The starting design is a 64-residue helical minibinder set against a bacterial GIY-YIG domain-containing protein.

Target sequence: MYDPTSILAQLLGTAPARLETVPQGQGIYALYDHEGHARYIGITAKCLNDRIFKRHVGGDNNSHKFSTVYNAGRMFHARKAAASCPRDGKIAKELRRLFVREHCRAVAIALPGLSRAELLSLEANVLAAAPADAKRWNDARVLSAAEPIDQLNAFLATIEWPPEKHLAVNRQAERWQSLAR

Starting design: GLTDEQISTLLNDSGDYAVDHDPNDPEDVEMAKVRYRRDISGFSEEDKEKLAKRAREIKEEKKQ

Co-folded model of the target and the binder:
Amino acid sequence: MYDPTSILAQLLGTAPARLETVPQGQGIYALYDHEGHARYIGITAKCLNDRIFKRHVGGDNNSHKFSTVYNAGRMFHARKAAASCPRDGKIAKELRRLFVREHCRAVAIALPGLSRAELLSLEANVLAAAPADAKRWNDARVLSAAEPIDQLNAFLATIEWPPEKHLAVNRQAERWQSLAR
Amino acid sequence: GLTDEQISTLLNDSGDYAVDHDPNDPEDVEMAKVRYRRDISGFSEEDKEKLAKRAREIKEEKKQ
């Protein structure tokens, strides 16, 4: 039986790693934002690497936290909104995926041998002990954060995109602003 | 209170909870339900009802 307080201390005290390097197998994890702060605690009974590196980065709903949080400005994509543009949206999602891979991190702890009930119980106990800031993204009402403009500008300077891709994400930023008014 | 945009993010295209899971794995489905219920447990009863109402509307649209 894993101690929730020890697990939490490990999730918040370990240097977070690049998303692609997290272990395989089932376990518990913390997601870290582009400023290095832990924001989300979750579990998987399947595979940590798949859940963190692929699913949290690539989705369009609340269960895909990186996708949801960074869905703003030039990284905006709306699957079904009237302001949707599939062509420009695909490029905005590409930018979001690249930005998240470069700037976001995770701490993941493989926990072989736990049942689903044990994983759920551990997650609940860890969340109960966690400071509110470290579980901000566990609030299902969080849709997106502000676009990290300066950091995204610096990142764009490193990836040498052609003018048409820059124009596409700029149009997405305009579409996003028209929805927020 | 929950906005229409927040509600649309919380549900998938089938009107079910938008929690990543394998729909062909019954244990994963059950785990997703438990996690979703916990995730919305802090919502007001008014907000839970808005969410449930929207879920029913999507499911009714699918029966067409």

The binder's first helix lies against target Asn62, Arg141 and Leu143. In the following loop, Asp20 forms salt bridges with target Arg51 and Arg55, while the second helix covers target Ile43, Leu120 and Glu123. All structures and binding outcomes here are predictions, with no experimental measurement behind them. Each mutant is compared with the parent sequence, the best design up to that point, and every edit is to the binder.

## Mutant 1

What does Met31 to Trp do?

Result: Predicted binding is essentially unchanged, so Met stays. Both side chains reach from the second helix to target Ile43, Ala45, Arg116 and Leu120, and the larger ring apparently adds little.

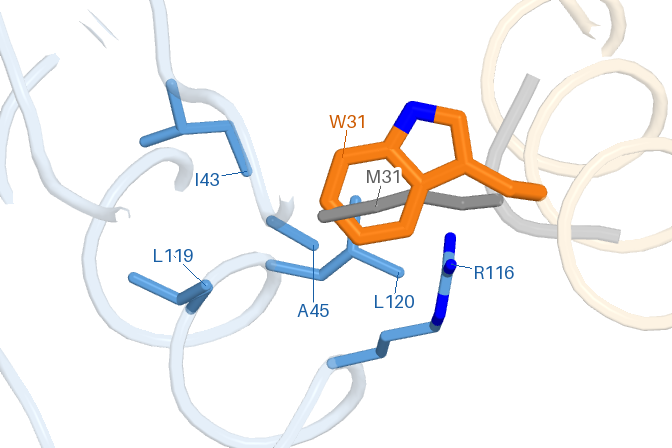
Met31 to Trp, with the old side chain gray, the new one orange, and target residues including Ile43 and Leu120 blue. Only one of the repeated predictions is pictured each time, with dashes for its possible hydrogen bonds; a bond that most other predictions lack is treated as absent in the text.

## Mutant 2

How does Thr9 to Trp fare?

Result: The calculation has no real preference, and Thr remains. On the first helix, Trp keeps the contacts with target Asn62 and Leu143, reaches Thr68 and adds a backbone hydrogen bond to Asn62. Extra contacts need not improve a design.

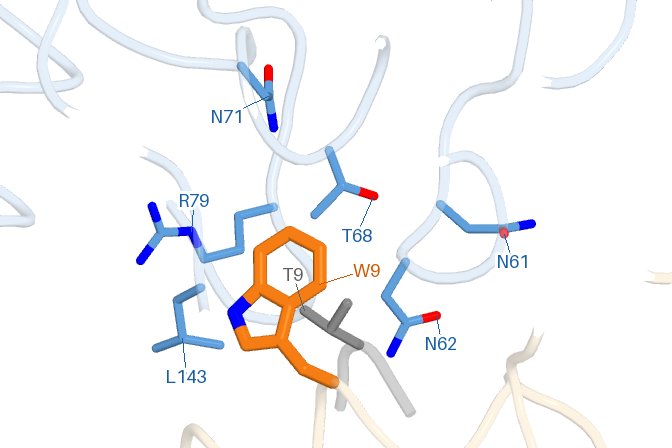
Thr9 to Trp beside target Asn62, Thr68 and Leu143.

## Mutant 3

What follows from Asp28 to Gln together with Asp39 to Tyr?

Result: The pair is disfavored by the calculation and dropped. In the parent's second helix, Asp28 grazes target Lys46 and Arg116, and Asp39 grazes target Asn138 and Ala140. The mutant cannot be placed reliably, and neither edit can be blamed alone.

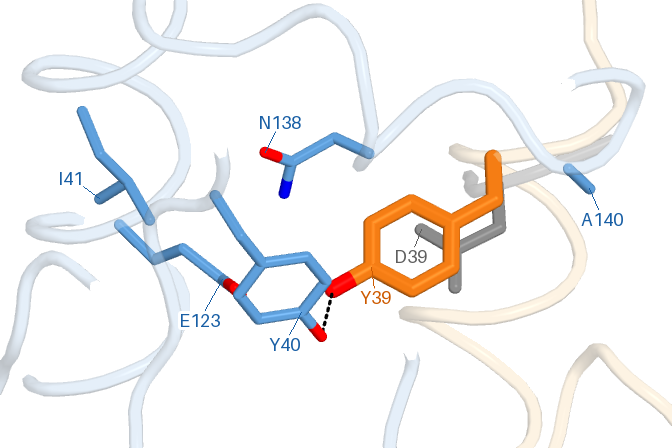
Asp39 to Tyr with target Tyr40, Asn138 and Ala140.

## Mutant 4

What is the effect of Asp39 to Ile?

Result: Predicted binding is far stronger, and this becomes the parent sequence. Like Asp, Ile only brushes target Asn138 and Ala140, now along with Asp139. The binder shifts, and its Asp20 trades a salt bridge with target Arg51 for hydrogen bonds to Tyr29 and Tyr40. Removing a negative charge near target Asp139 may allow this seating.

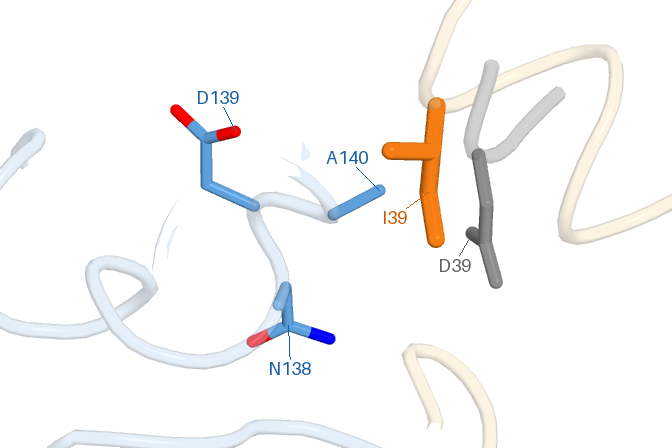
Asp39 to Ile near target Asn138, Asp139 and Ala140.

## Mutant 5

How does Met31 to Arg compare?

Result: The predicted effect is neutral, and Met is kept. Arg retains contact with target Leu120 and pairs with Glu123, but also approaches the target's positive Arg51. Attraction and repulsion may cancel.

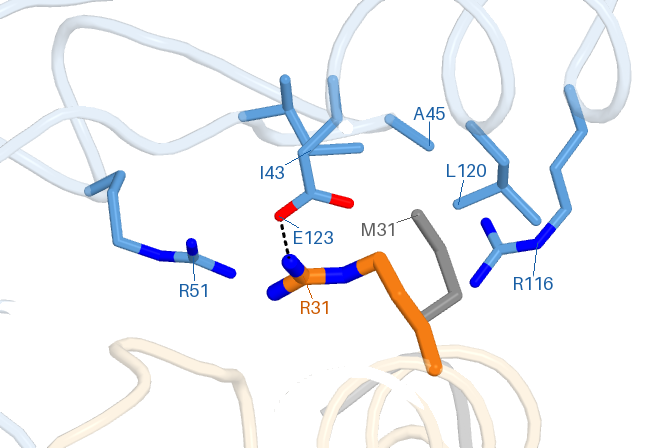
Met31 to Arg among target Arg51, Leu120 and Glu123.

## Mutant 6

What happens with Gly15 to Gln?

Result: This mutant is less likely to bind, by the model, so Gly stays. Gly lightly meets target Thr68, whereas Gln finds no lasting partner and the binder sits differently. The loop may need glycine's flexibility or small size.

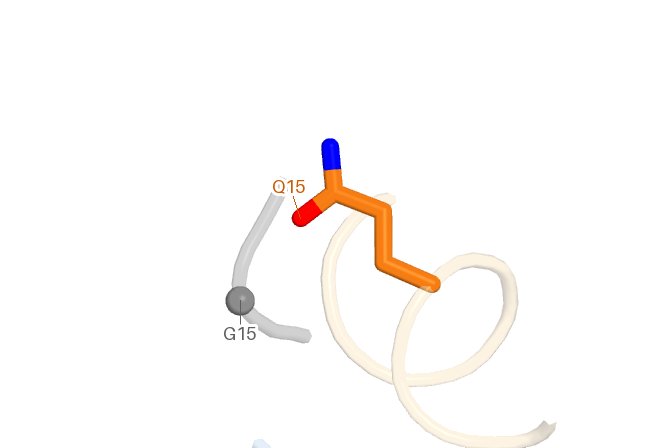
Gly15 to Gln, with the old binder superimposed on the new pose.

## Mutant 7

What does Tyr17 to Gly do?

Result: The edit is expected to reduce affinity and is discarded. Either loop residue only skims target Lys65 and Thr68, but binder Tyr36 and Phe43 lose contact with target Ala140, even as the first helix gains contacts. The ring may support the interface indirectly by shaping the loop.

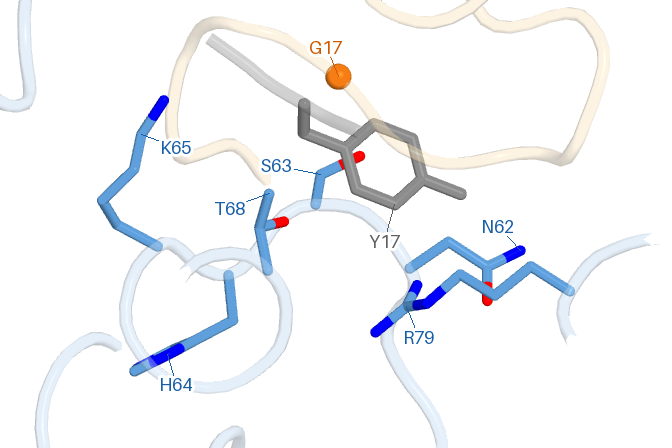
Tyr17 to Gly near target His64, Lys65 and Thr68.

## Mutant 8

How does Phe43 to Trp fare?

Result: Modelled binding holds about level, and Phe remains. Both rings rest against target Ala140 and Arg141, although Trp loses the contact with Asp139. This loop position seems to accept a larger aromatic without benefiting.

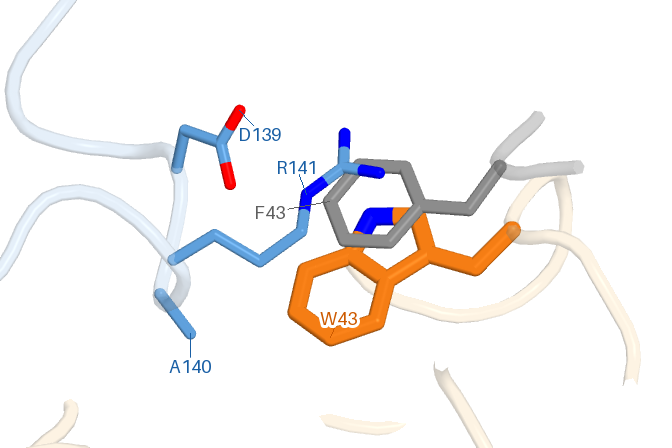
Phe43 to Trp beside target Asp139, Ala140 and Arg141.

## Mutant 9

What is the effect of Arg38 to Val?

Result: Predicted binding is far weaker, and the parent stands. From the second helix, Arg lies against target Leu120 and Ala124 and hydrogen-bonds to the Leu120 backbone. Val makes no persistent contact, the binder shifts, and its Asp20 loses hydrogen bonds to target Tyr40 and Lys65. That wider disturbance may contribute to the cost.

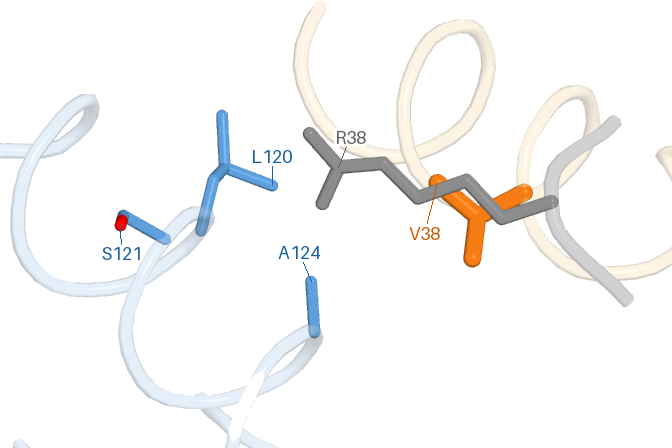
Arg38 to Val opposite target Leu120, Ser121 and Ala124.

## Mutant 10

What happens with Asp20 to Tyr?

Result: The predicted effect is negative, so Asp is retained. Asp20 ties the loop to target Tyr29, Tyr40, Arg51, His64 and Lys65 through side-chain and backbone hydrogen bonds. Tyr leans on target residues including Arg55 and His64 but makes none of those bonds, suggesting that bulk cannot replace this polar network.

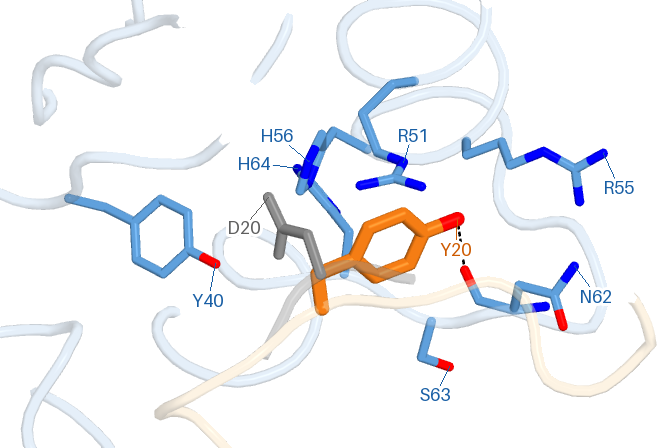
Asp20 to Tyr among target Tyr40, Arg51, Arg55 and His64.

## Mutant 11

How does Asp16 to Val compare?

Result: It is favored by the calculation and joins the parent sequence. This loop residue exchanges glancing contacts with target Asn71 and Leu143 for one with Ala140, while binder Arg35 gains a hydrogen bond to target Tyr40. These small changes do not clearly explain the gain.

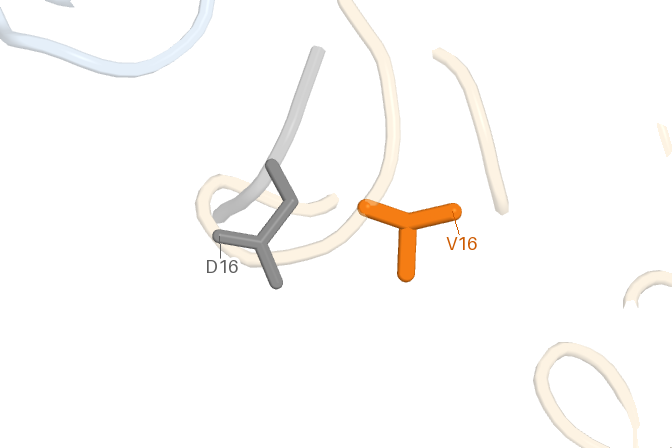
Asp16 to Val, with the old binder overlaid on the new pose.

## Mutant 12

What follows from Asp13 to Ser together with Asp22 to Tyr?

Result: These loop edits are expected to reduce affinity, and neither is kept. Position 13 stays in marginal contact with target Asn62. Tyr22 gains hydrogen bonds to target Asp50 and the Arg51 backbone but gives up a salt bridge with Arg55. Losing that charge pair may matter, though the edits are not tested separately.

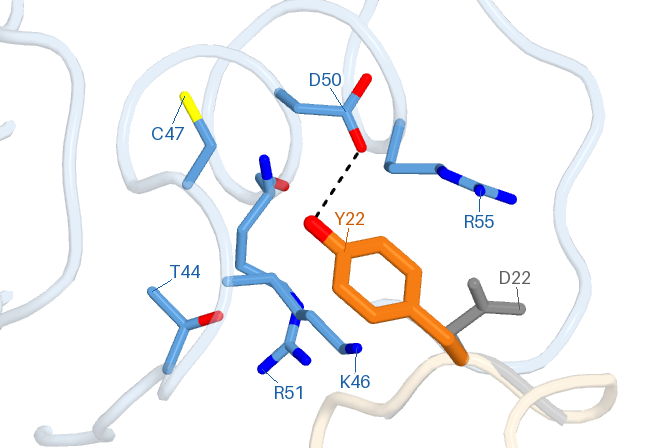
Asp22 to Tyr beside target Asp50, Arg51 and Arg55.

## Mutant 13

What does Ile39 to Gln do?

Result: Expected affinity is about the same, so Ile stays. Gln hydrogen-bonds to the backbone of target Asn138 and Ala140, which Ile only brushes. Since polar and nonpolar residues serve alike, the earlier gain here probably reflects the removal of Asp.

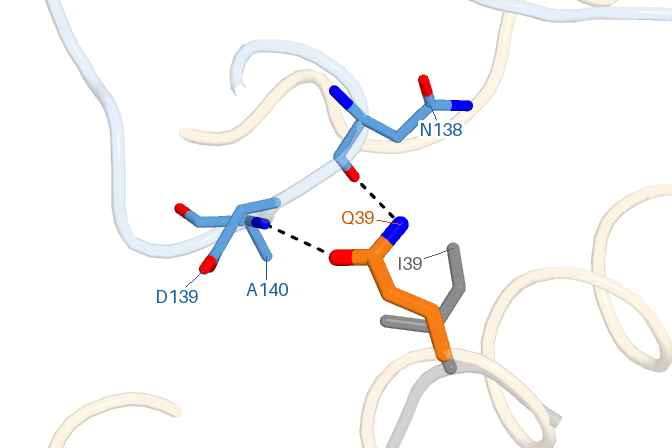
Ile39 to Gln near target Asn138, Asp139 and Ala140.

## Mutant 14

How does His21 to Gln fare?

Result: The model finds little difference, and His remains. His rests on target Ser63, whereas Gln just reaches target Arg51. The ring's contact appears dispensable in this loop.

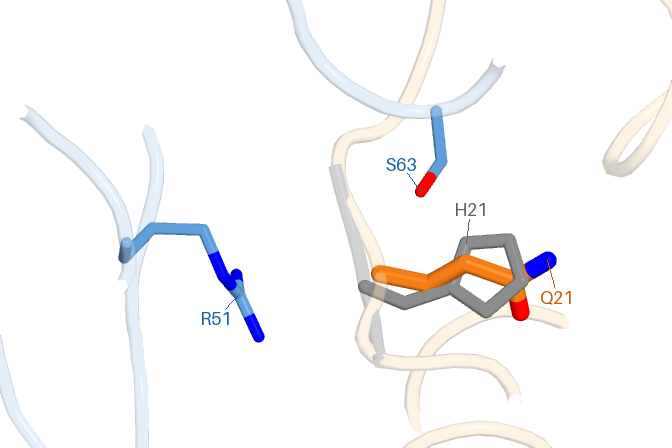
His21 to Gln with target Arg51 and Ser63.

## Mutant 15

What follows from Arg38 to Gly together with Phe43 to Tyr?

Result: The pair is expected to enhance affinity, and both edits enter the parent sequence. Gly38 gives up a salt bridge with target Glu123 and contact with Ala124. Tyr43 keeps the ring against target Arg141 and adds hydrogen bonds to Asp139 and the Ala140 backbone, plausibly using its hydroxyl. This comparison alone cannot divide the credit.

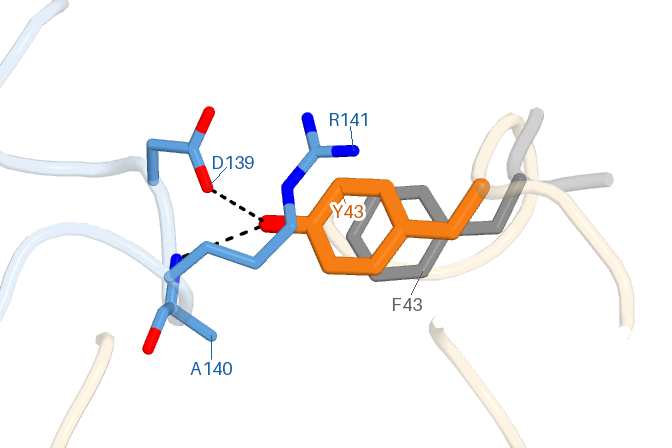
Phe43 to Tyr beside target Asp139, Ala140 and Arg141.

## Mutant 16

What is the effect of Gly38 to Arg?

Result: The reversal is disfavored by the calculation, so Gly stays and has an advantage of its own when Tyr43 is present. Unlike Gly, Arg engages target Leu120 and Ala124, but binder Val16, Asp20 and His21 lose contacts with target Leu143, His64 and Ser63, respectively. Position 38 may matter mainly for how the loop sits. Lost Arg contacts alone cannot explain Val's poor showing, since Gly lacks them too.

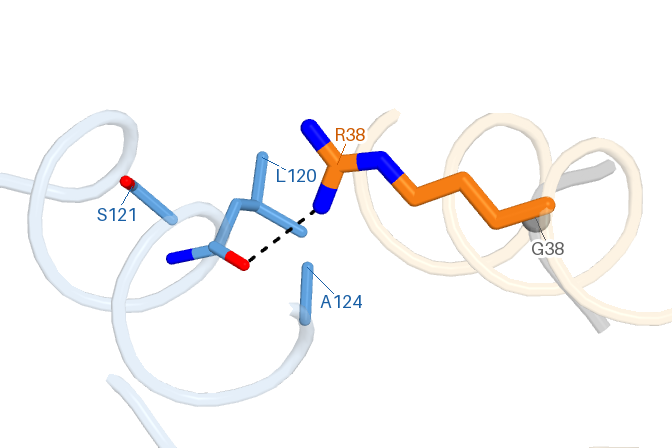
Gly38 to Arg opposite target Leu120, Ser121 and Ala124.

## What the target asks of a binder

The best design is mutant 15, which carries Asp16 to Val, Arg38 to Gly, Asp39 to Ile and Phe43 to Tyr. Its predicted binding is far stronger than the starting design's, and its interface is modelled with confidence.

Final design: GLTDEQISTLLNDSGVYAVDHDPNDPEDVEMAKVRYRGIISGYSEEDKEKLAKRAREIKEEKKQ

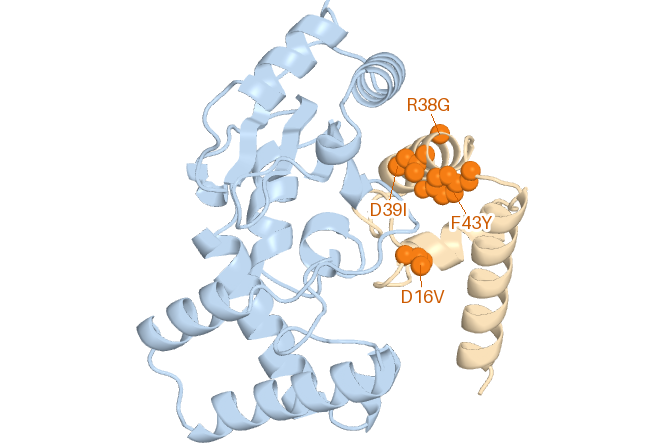
The whole final complex, with the target pale blue, the binder pale orange and side chains that differ from the start as orange spheres.

The predictions favor a binder loop anchored by Asp20, hydrogen-bonded to target Tyr29, Tyr40, Arg51 and Lys65. Nearby, binder Asp22, Asp25 and Asp28 pair with target Arg55, Lys46 and Arg51. The loop also does better with Gly15, Val16 and Tyr17 than with the alternatives tried.

On the second helix, Met31, Val34 and Arg35 cover target Leu120, and Arg35 pairs with target Glu123. Position 31 tolerates other long or bulky side chains. The calculation prefers Gly at 38 and an uncharged Ile or Gln at 39. Beyond the helix, an aromatic at 43, Tyr in the best design, meets target Ala140 and Arg141.

The predictions argue most strongly against Val at binder position 38 and Asp at 39, and also against trading Asp20's hydrogen bonds for an aromatic ring. They favor judging each edit by the whole interface, because new local contacts often bring no computed gain.